Edits to a minibinder against mouse TBCC domain-containing protein 1

The binder covers an exposed β-strand and its neighbouring loops on the C-CAP/cofactor C-like domain of mouse TBCC domain-containing protein 1. This surface offers backbone hydrogen-bonding groups, hydrophobic side chains and an arginine.

Target sequence: PRLHRIVVMSQVYKQTLAKSSETLVGAHVRAHRCSESFIYLLSPLRSMTIEKCRNSTFVLGPVETTLHLHDCENLKVIAVCHRLSISSTTSCTFHIMTPSRPLILSGNQTVTFAPFHTHYPMLEDHMARTGL

Starting binder: EKYRYLNVRLVLPKDEEITFRDSEGVEAKLERLSDYPSEDPNEPPKYAYYKLSVTIPKEYKGRVLIDIRKSKGGRQYLALEEIN

Predicted structure:
Amino acid sequence: PRLHRIVVMSQVYKQTLAKSSETLVGAHVRAHRCSESFIYLLSPLRSMTIEKCRNSTFVLGPVETTLHLHDCENLKVIAVCHRLSISSTTSCTFHIMTPSRPLILSGNQTVTFAPFHTHYPMLEDHMARTGL
Amino acid sequence: EKYRYLNVRLVLPKDEEITFRDSEGVEAKLERLSDYPSEDPNEPPKYAYYKLSVTIPKEYKGRVLIDIRKSKGGRQYLALEEIN
């Protein structure tokens, strides 16, 4: 049986982190308690969860299934994703391209949706790989 | 309290007519706010903030669906919903 990798980033603080490695391709990725950081994950991902992150920017490769945010504050999130769900999140701006309706759950305040204009060289190839 | 309130900000083109469709049984309003800053400060703003406000009766059941349409044929690509 095929297993998907789980990649966890915890407590990334005041850093610019950029990854595009094969270990991220098709991975379930979690970012947990990251703050004051710029995080670029430029591979096609299976899923992405951003939890308890603050004052940061996330730029993601296409997310094949769900991009989920919980308990976040003052984030900028740039992604193409199949589904987006947001709960308990404040002062965040989403530059998202998605074929579905974003699901806004309880506990949110000051959520902003803005146009998606971001490009990186492999973006179109990664979108094809994830059916986006 | 008889109502729930959903407020979302949208960044949309300032030089287009923006319309929307909401679910029956809720009341939605779209209010144009300030300009959204250009990345290049020497360029005039092309986008504005809009406030989407939705008033939902407490007894309302189901998701609230909002579909946004831009007059220049832009896609109706952002829809918002909330589960009660």

The binder has 84 residues; every higher-numbered residue named here belongs to the target, and all others to the binder. All structures and binding changes come from computation, not measurement. Each step edits the parent sequence, meaning the best design so far.

Step 1. Y49L replaces a tyrosine that grazes target Thr112, and L80S a leucine resting on Ile104. For this pair, the prediction is that binding improves, and both edits are carried forward. Ser80 keeps the Ile104 contact and adds a hydrogen bond to its backbone, while binder Leu6 also reaches Ile104. Leu49 remains marginal, so the gain plausibly arises around Ile104, though neither edit is isolated.

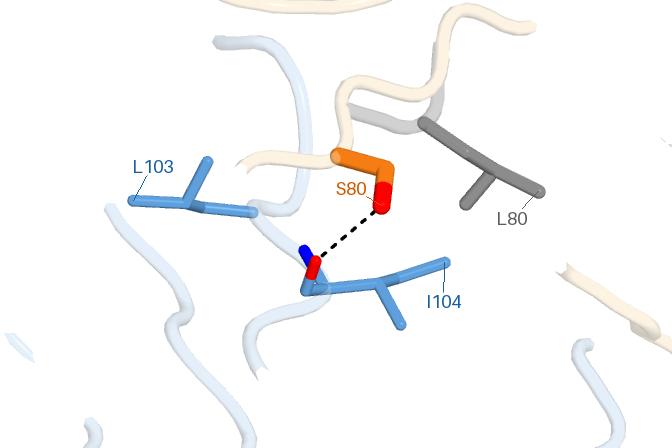
L80S beside target Leu103 and Ile104, with the old binder overlaid on the new pose, the old side chain gray, the new one orange and target residues blue. The close-ups each come from a single predicted structure, whose polar contacts are dashed; some don't hold up in repeat predictions, and the text doesn't count them.

Step 2. The edits are R9N, K58L and E81L. Arg9 pairs its backbone with target Val111 and Phe113, Glu81 does so with Ile104, and Lys58 has no lasting contact. Once they are made, the modelled interaction is undermined. Asn9 preserves the pairing, but Leu81 trades its backbone bond for packing against Pro102, Ile104 and Phe113. The binder shifts, breaking the salt bridge from Asp67 to Arg101 and bringing Arg63 near that arginine, a likely electrostatic cost.

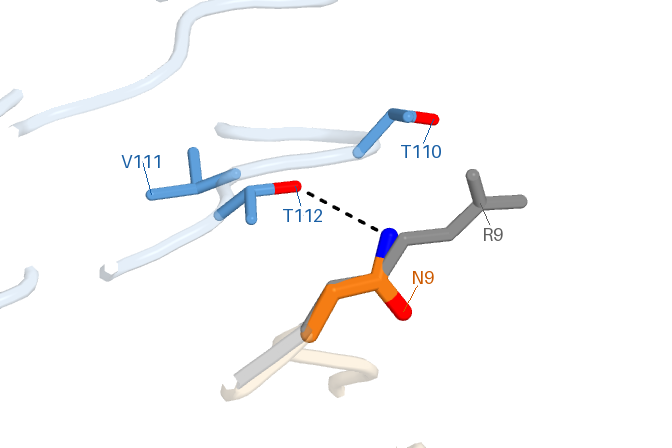
R9N beside target Thr110, Val111 and Thr112.

Step 3. Arg75 makes no stable contact, Tyr77 lies against target Arg101, and Glu81 bonds to the Ile104 backbone. Consider R75K, Y77P and E81L, which together tend to worsen predicted binding. Pro77 leaves Arg101, and Leu81 settles on Pro102 and Phe113. The altered pose again puts Arg63 near Arg101 and removes a hydrogen bond from Tyr47 to His117; either could contribute.

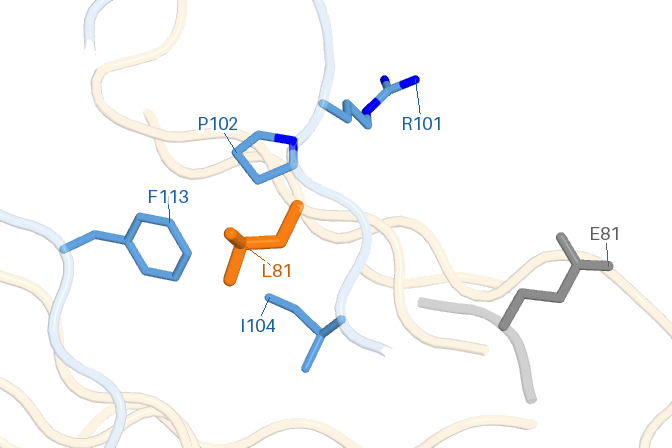
E81L near target Pro102, Ile104 and Phe113, with the old binder overlaid on the new pose.

Step 4. I66D, L78Y and I83F alter residues that meet the target at Arg101, at Pro102 and Phe113, and at Leu105, respectively. The mutant is expected to bind far less avidly than the parent sequence. Asp66 gains a salt bridge to Arg101 and Phe83 spreads across Ile104 to Ser106, but Tyr78 loses Pro102 and Leu65 loses Arg101. Arg63 again approaches Arg101, and repulsion and disturbed packing may outweigh the gains.

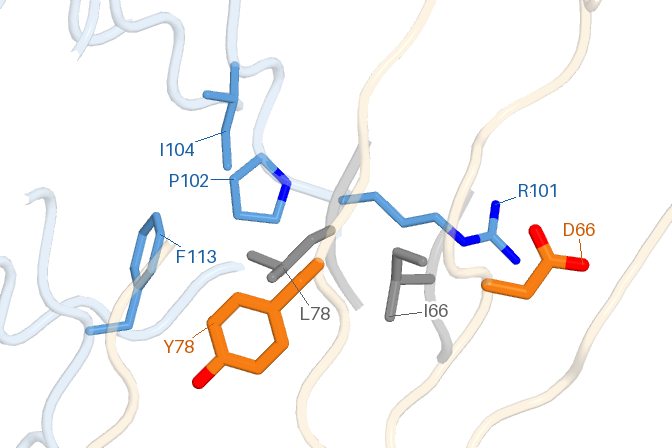
L78Y and I66D near target Arg101, Pro102 and Phe113.

Step 5. L6Y and E81Y replace partners of target Ile104, and Y47W a residue touching Pro115 and His117. Assessed in the model, the binder performs like the parent sequence, which stays. Tyr6 only brushes the target and Trp47 retains just Pro115, while Tyr81 covers Pro102, Ile104 and Phe113 in a shifted pose. Gains and losses seem to cancel.

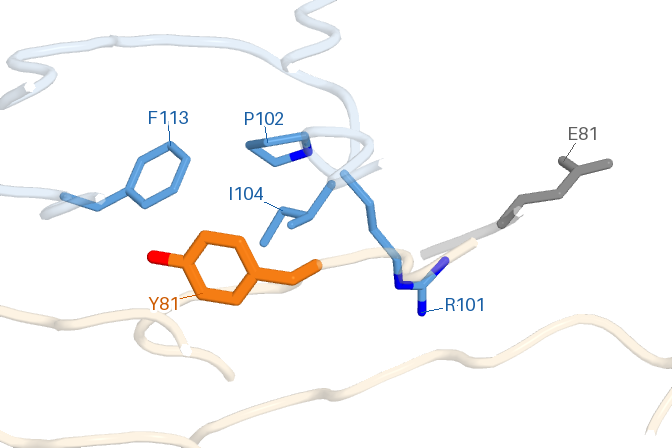
E81Y near target Pro102, Ile104 and Phe113, with the old binder overlaid on the new pose.

Step 6. L6D, R9N and E81L change the leucine on target Ile104, the arginine against Thr112 and the glutamate bonded to Ile104. Here predicted binding improves slightly, and all three enter the parent sequence. Asp6 leaves the interface, Asn9 keeps the strand pairing, and Leu81 makes only glancing contacts. The binder repositions so that Tyr5 meets Ile104 and Asn7 hydrogen-bonds to the Asn108 backbone, perhaps just outweighing contacts lost elsewhere.

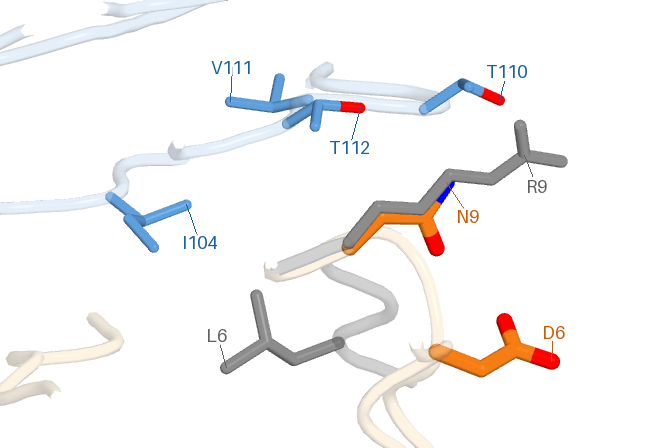
R9N and L6D with target Ile104, Thr110, Val111 and Thr112.

Step 7. N9Y replaces the asparagine over target Thr112, and D67Y the aspartate bridging to Arg101. Once both are made, the computed interaction is severely undermined. Tyr9 keeps the backbone pairing and adds Thr110, but Tyr67 has no steady partner and the pose moves. The lost salt bridge is a likely cause, although bulk at position 9 may also matter.

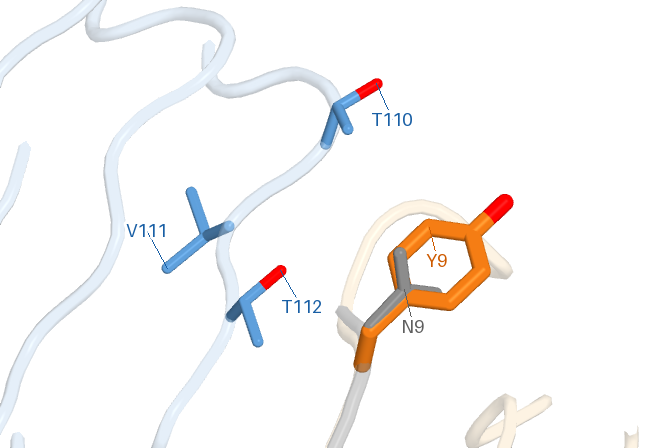
N9Y beside target Thr110, Val111 and Thr112.

Step 8. Phe20, Arg21 and Arg75 have no persistent contact with the target. Consider F20V, R21E and R75K, which together tend to improve predicted binding and are carried forward. The new residues also stay off the interface, so contacts do not explain the gain.

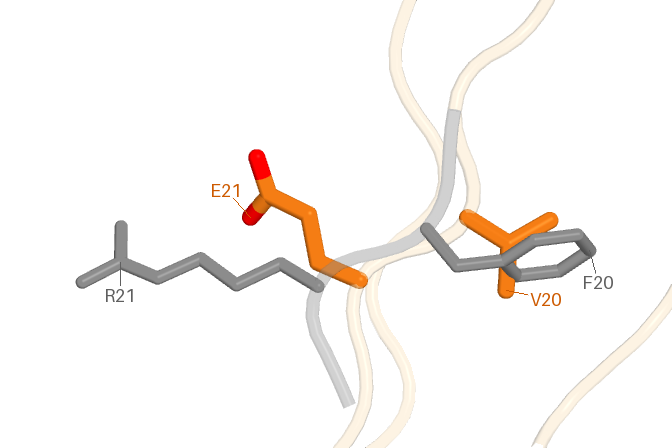
F20V and R21E, with no target residue near enough to draw.

Step 9. N7G removes a side chain touching target Asn108 and Gln109, and S80I replaces a serine now resting on Arg101. The model says this mutant should bind far less avidly than the parent sequence. Gly7 retains only backbone bonds to Thr110 and Val111. Ile80 pairs with Pro102 and Ile104, while Glu82 and Asn84 lose backbone bonds. Glycine may make the loop too flexible, though this step cannot separate the edits.

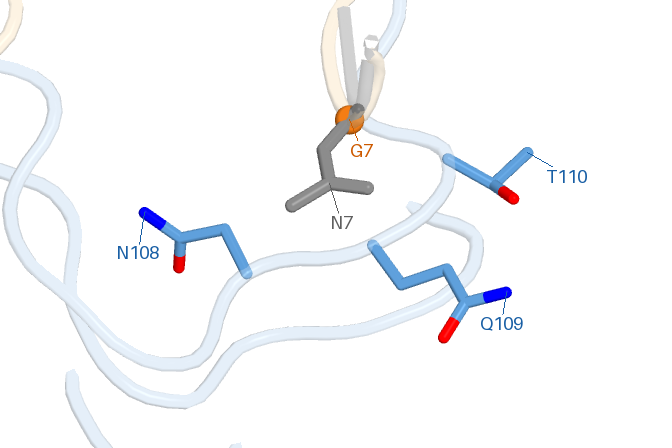
N7G beside target Asn108, Gln109 and Thr110.

Step 10. D22A, I66L and Y77P affect positions whose only contact is Ile66 grazing target Arg101. On assessment, the binder is predicted to perform like the parent sequence, and the edits are dropped. Leu81 gains Pro102 and Phe113, but the edited residues remain peripheral, which probably accounts for the tolerance.

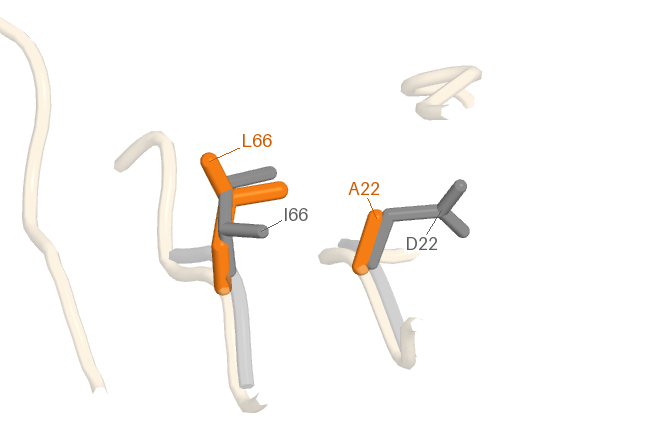
I66L and D22A, with no target residue near enough to draw.

Step 11. N7S, V8I and E82Q act where Asn7 follows target Asn108 to Val111, Val8 touches Ile104 and Phe113, and Glu82 pairs with Pro102 and Ile104. The computed consequence is that binding holds; the parent sequence stays. Ser7 loses steady contact, Ile8 adds Val111, and Gln82 keeps the pairing while bonding to the Arg101 backbone. These additions may offset the loss.

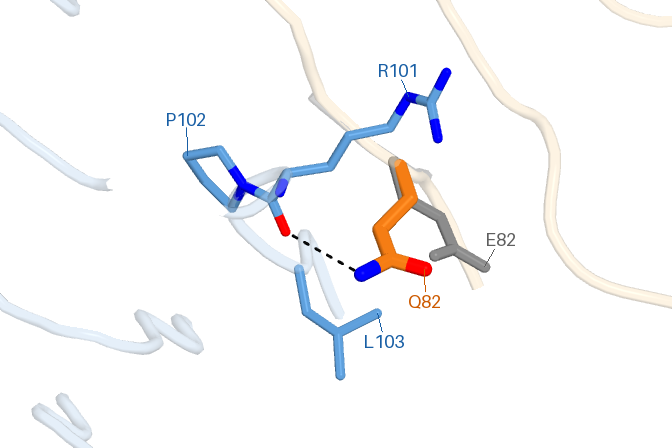
E82Q beside target Arg101, Pro102 and Leu103.

Step 12. N9R, S80I and L81E replace residues lying on target Thr112, Arg101 and Ile104, respectively. Once they are in place, the predicted interaction is slightly weakened. Arg9 makes the same contacts as asparagine, Ile80 meets Ile104, and Glu81 regains its backbone bond there. Glu82 loses its pairing with Pro102 and Ile104, suggesting a somewhat poorer strand alignment.

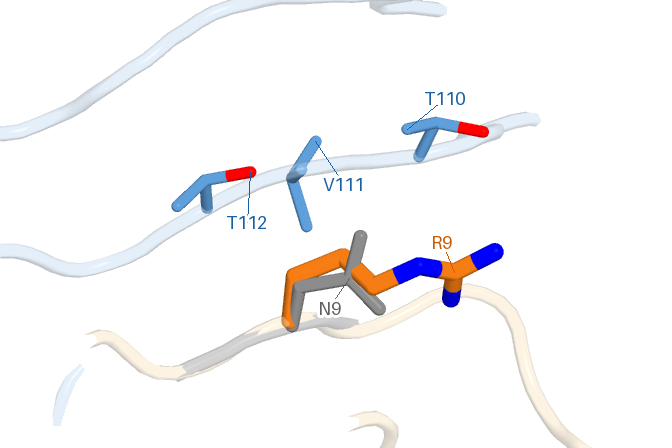
N9R beside target Thr110, Val111 and Thr112.

Step 13. Leu81 and Ile83 both lean on target Ile104, flanking the backbone-paired Glu82. Consider L81D, E82L and I83N, which sharply worsen modelled binding. Backbone pairing passes to Asp81 and Asn83, Leu82 takes over on Ile104, and Asn84 loses its backbone bond. Strand side chains point in alternating directions, so inverting the hydrophobic and polar pattern probably forces a less favorable register.

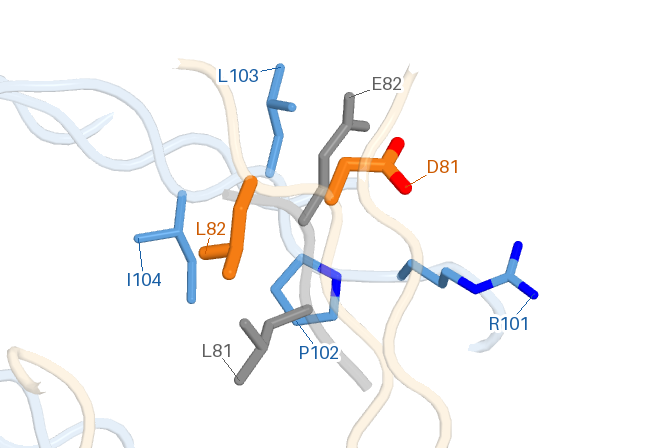
L81D and E82L along target Arg101 to Ile104, with the old binder overlaid on the new pose.

Step 14. The edits are Y47E, L65A and Y77P. Tyr47 covers target Pro115 and His117, Leu65 touches Arg101, and Tyr77 has no steady partner. This mutant is expected to bind less avidly than the parent sequence. Glu47 scarcely reaches either ring, and Ala65 still meets Arg101 with a smaller side chain. Since step 10 tolerates Y77P, reduced packing at 47 or 65 is the likelier cause.

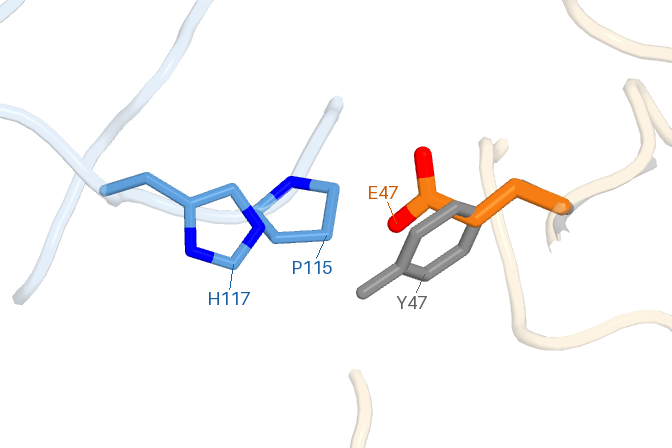
Y47E beside target Pro115 and His117.

Step 15. K2Y changes a residue outside the interface, L65A the leucine on target Arg101, and I66L its lightly touching neighbour. Assessed computationally, the binder underperforms the parent sequence. The edited positions keep their contact pattern, and Glu82 even gains a salt bridge to Arg101. Step 14 shares L65A, suggesting that leucine's bulk supports the interface or the binder's fold.

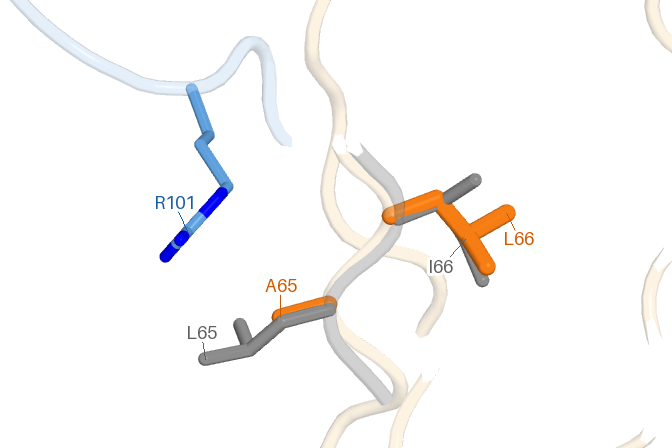
L65A and I66L beside target Arg101.

Step 16. E1M, V8I and S80I change the free N-terminus, the valine on target Ile104 and Phe113, and the serine on Arg101. For this set, predicted binding holds, and the parent sequence is retained. Ile8 keeps both partners, while Ile80 takes up backbone pairing as in step 9. That rearrangement is tolerated here, pointing to N7G as the earlier liability.

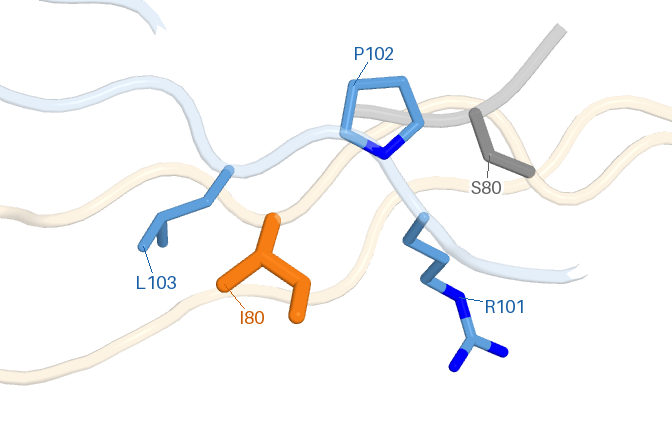
S80I near target Arg101, Pro102 and Leu103, with the old binder overlaid on the new pose.

Step 17. N7S, V8I and N9R alter the stretch running along target Asn108 to Phe113. Once they are made, the modelled interaction is preserved as in the parent sequence, which stays. Ser7 gives up Asn108 but keeps its bonds to Thr110 and Val111, Ile8 adds Val111, and Arg9 pairs as before. Reliance on backbone bonds probably makes this stretch accommodating.

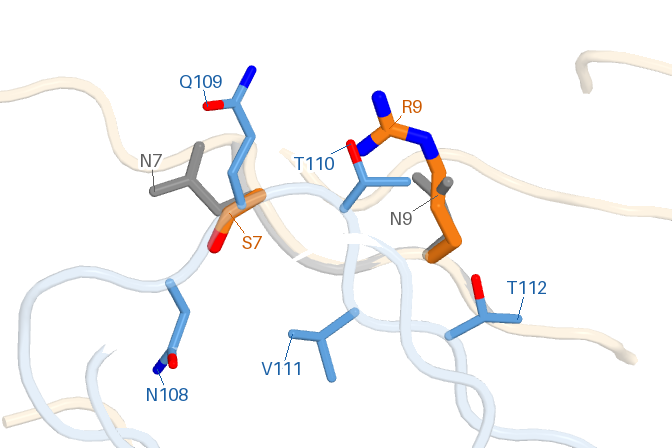
N7S and N9R along target Asn108 to Thr112.

Step 18. Glu82, Ile83 and Asn84 lie on target Leu103, Ile104 and Leu105, respectively. Consider E82M, I83L and N84M, which tend to worsen predicted binding. Their backbone bonds and packing persist, Met84 adds Leu103, and Asn7 loses Gln109. These small contact changes do not clearly explain the decline.

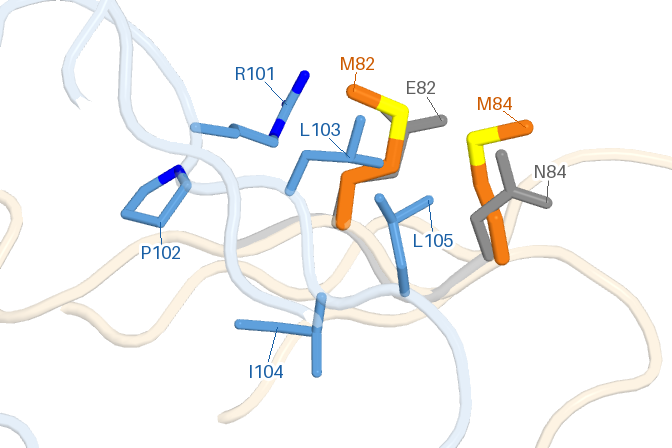
E82M and N84M along target Arg101 to Leu105.

The best design comes from step 8 and carries L6D, R9N, F20V, R21E, Y49L, R75K, L80S and E81L. It is predicted to bind far better than the start, with a confidently modelled interface.

Final binder: EKYRYDNVNLVLPKDEEITVEDSEGVEAKLERLSDYPSEDPNEPPKYALYKLSVTIPKEYKGRVLIDIRKSKGGKQYLASLEIN

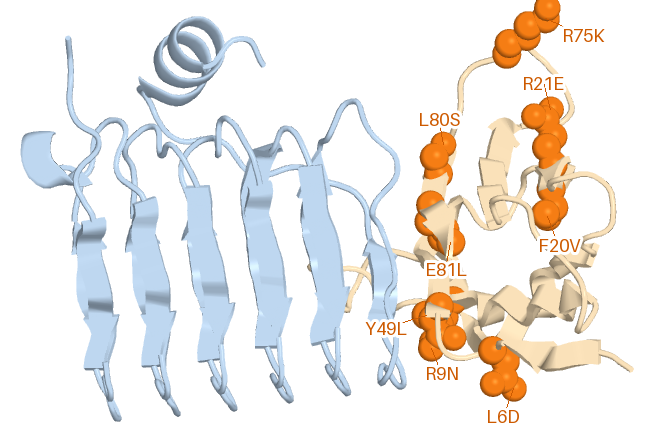
The final complex, with the target pale blue, the binder pale orange and side chains that differ from the start as orange spheres.

The predictions favor a binder that pairs its backbone with two stretches of this target. Binder residues 7 to 11 follow target Thr110 to Phe113, with hydrophobic Val8 and Leu10 against Phe113 and Val11 on Ala114 and Pro115. Position 7 accepts asparagine or serine, position 8 valine or isoleucine, and position 9 asparagine or arginine. Binder residues 80 to 84 follow target Arg101 to Leu105, preferably with hydrophobic side chains at 81 and 83 against Ile104 and polar ones at 82 and 84.

Around these strands, the predictions favor an aromatic residue at 47 against target Pro115, and Leu65 and Asp67 beside target Arg101. They disfavor designs with glycine at 7, alanine at 65, an inverted pattern at 81 to 83, or a pose that pushes binder Arg63 toward Arg101. Because every step combines edits, these single-position preferences remain inferences.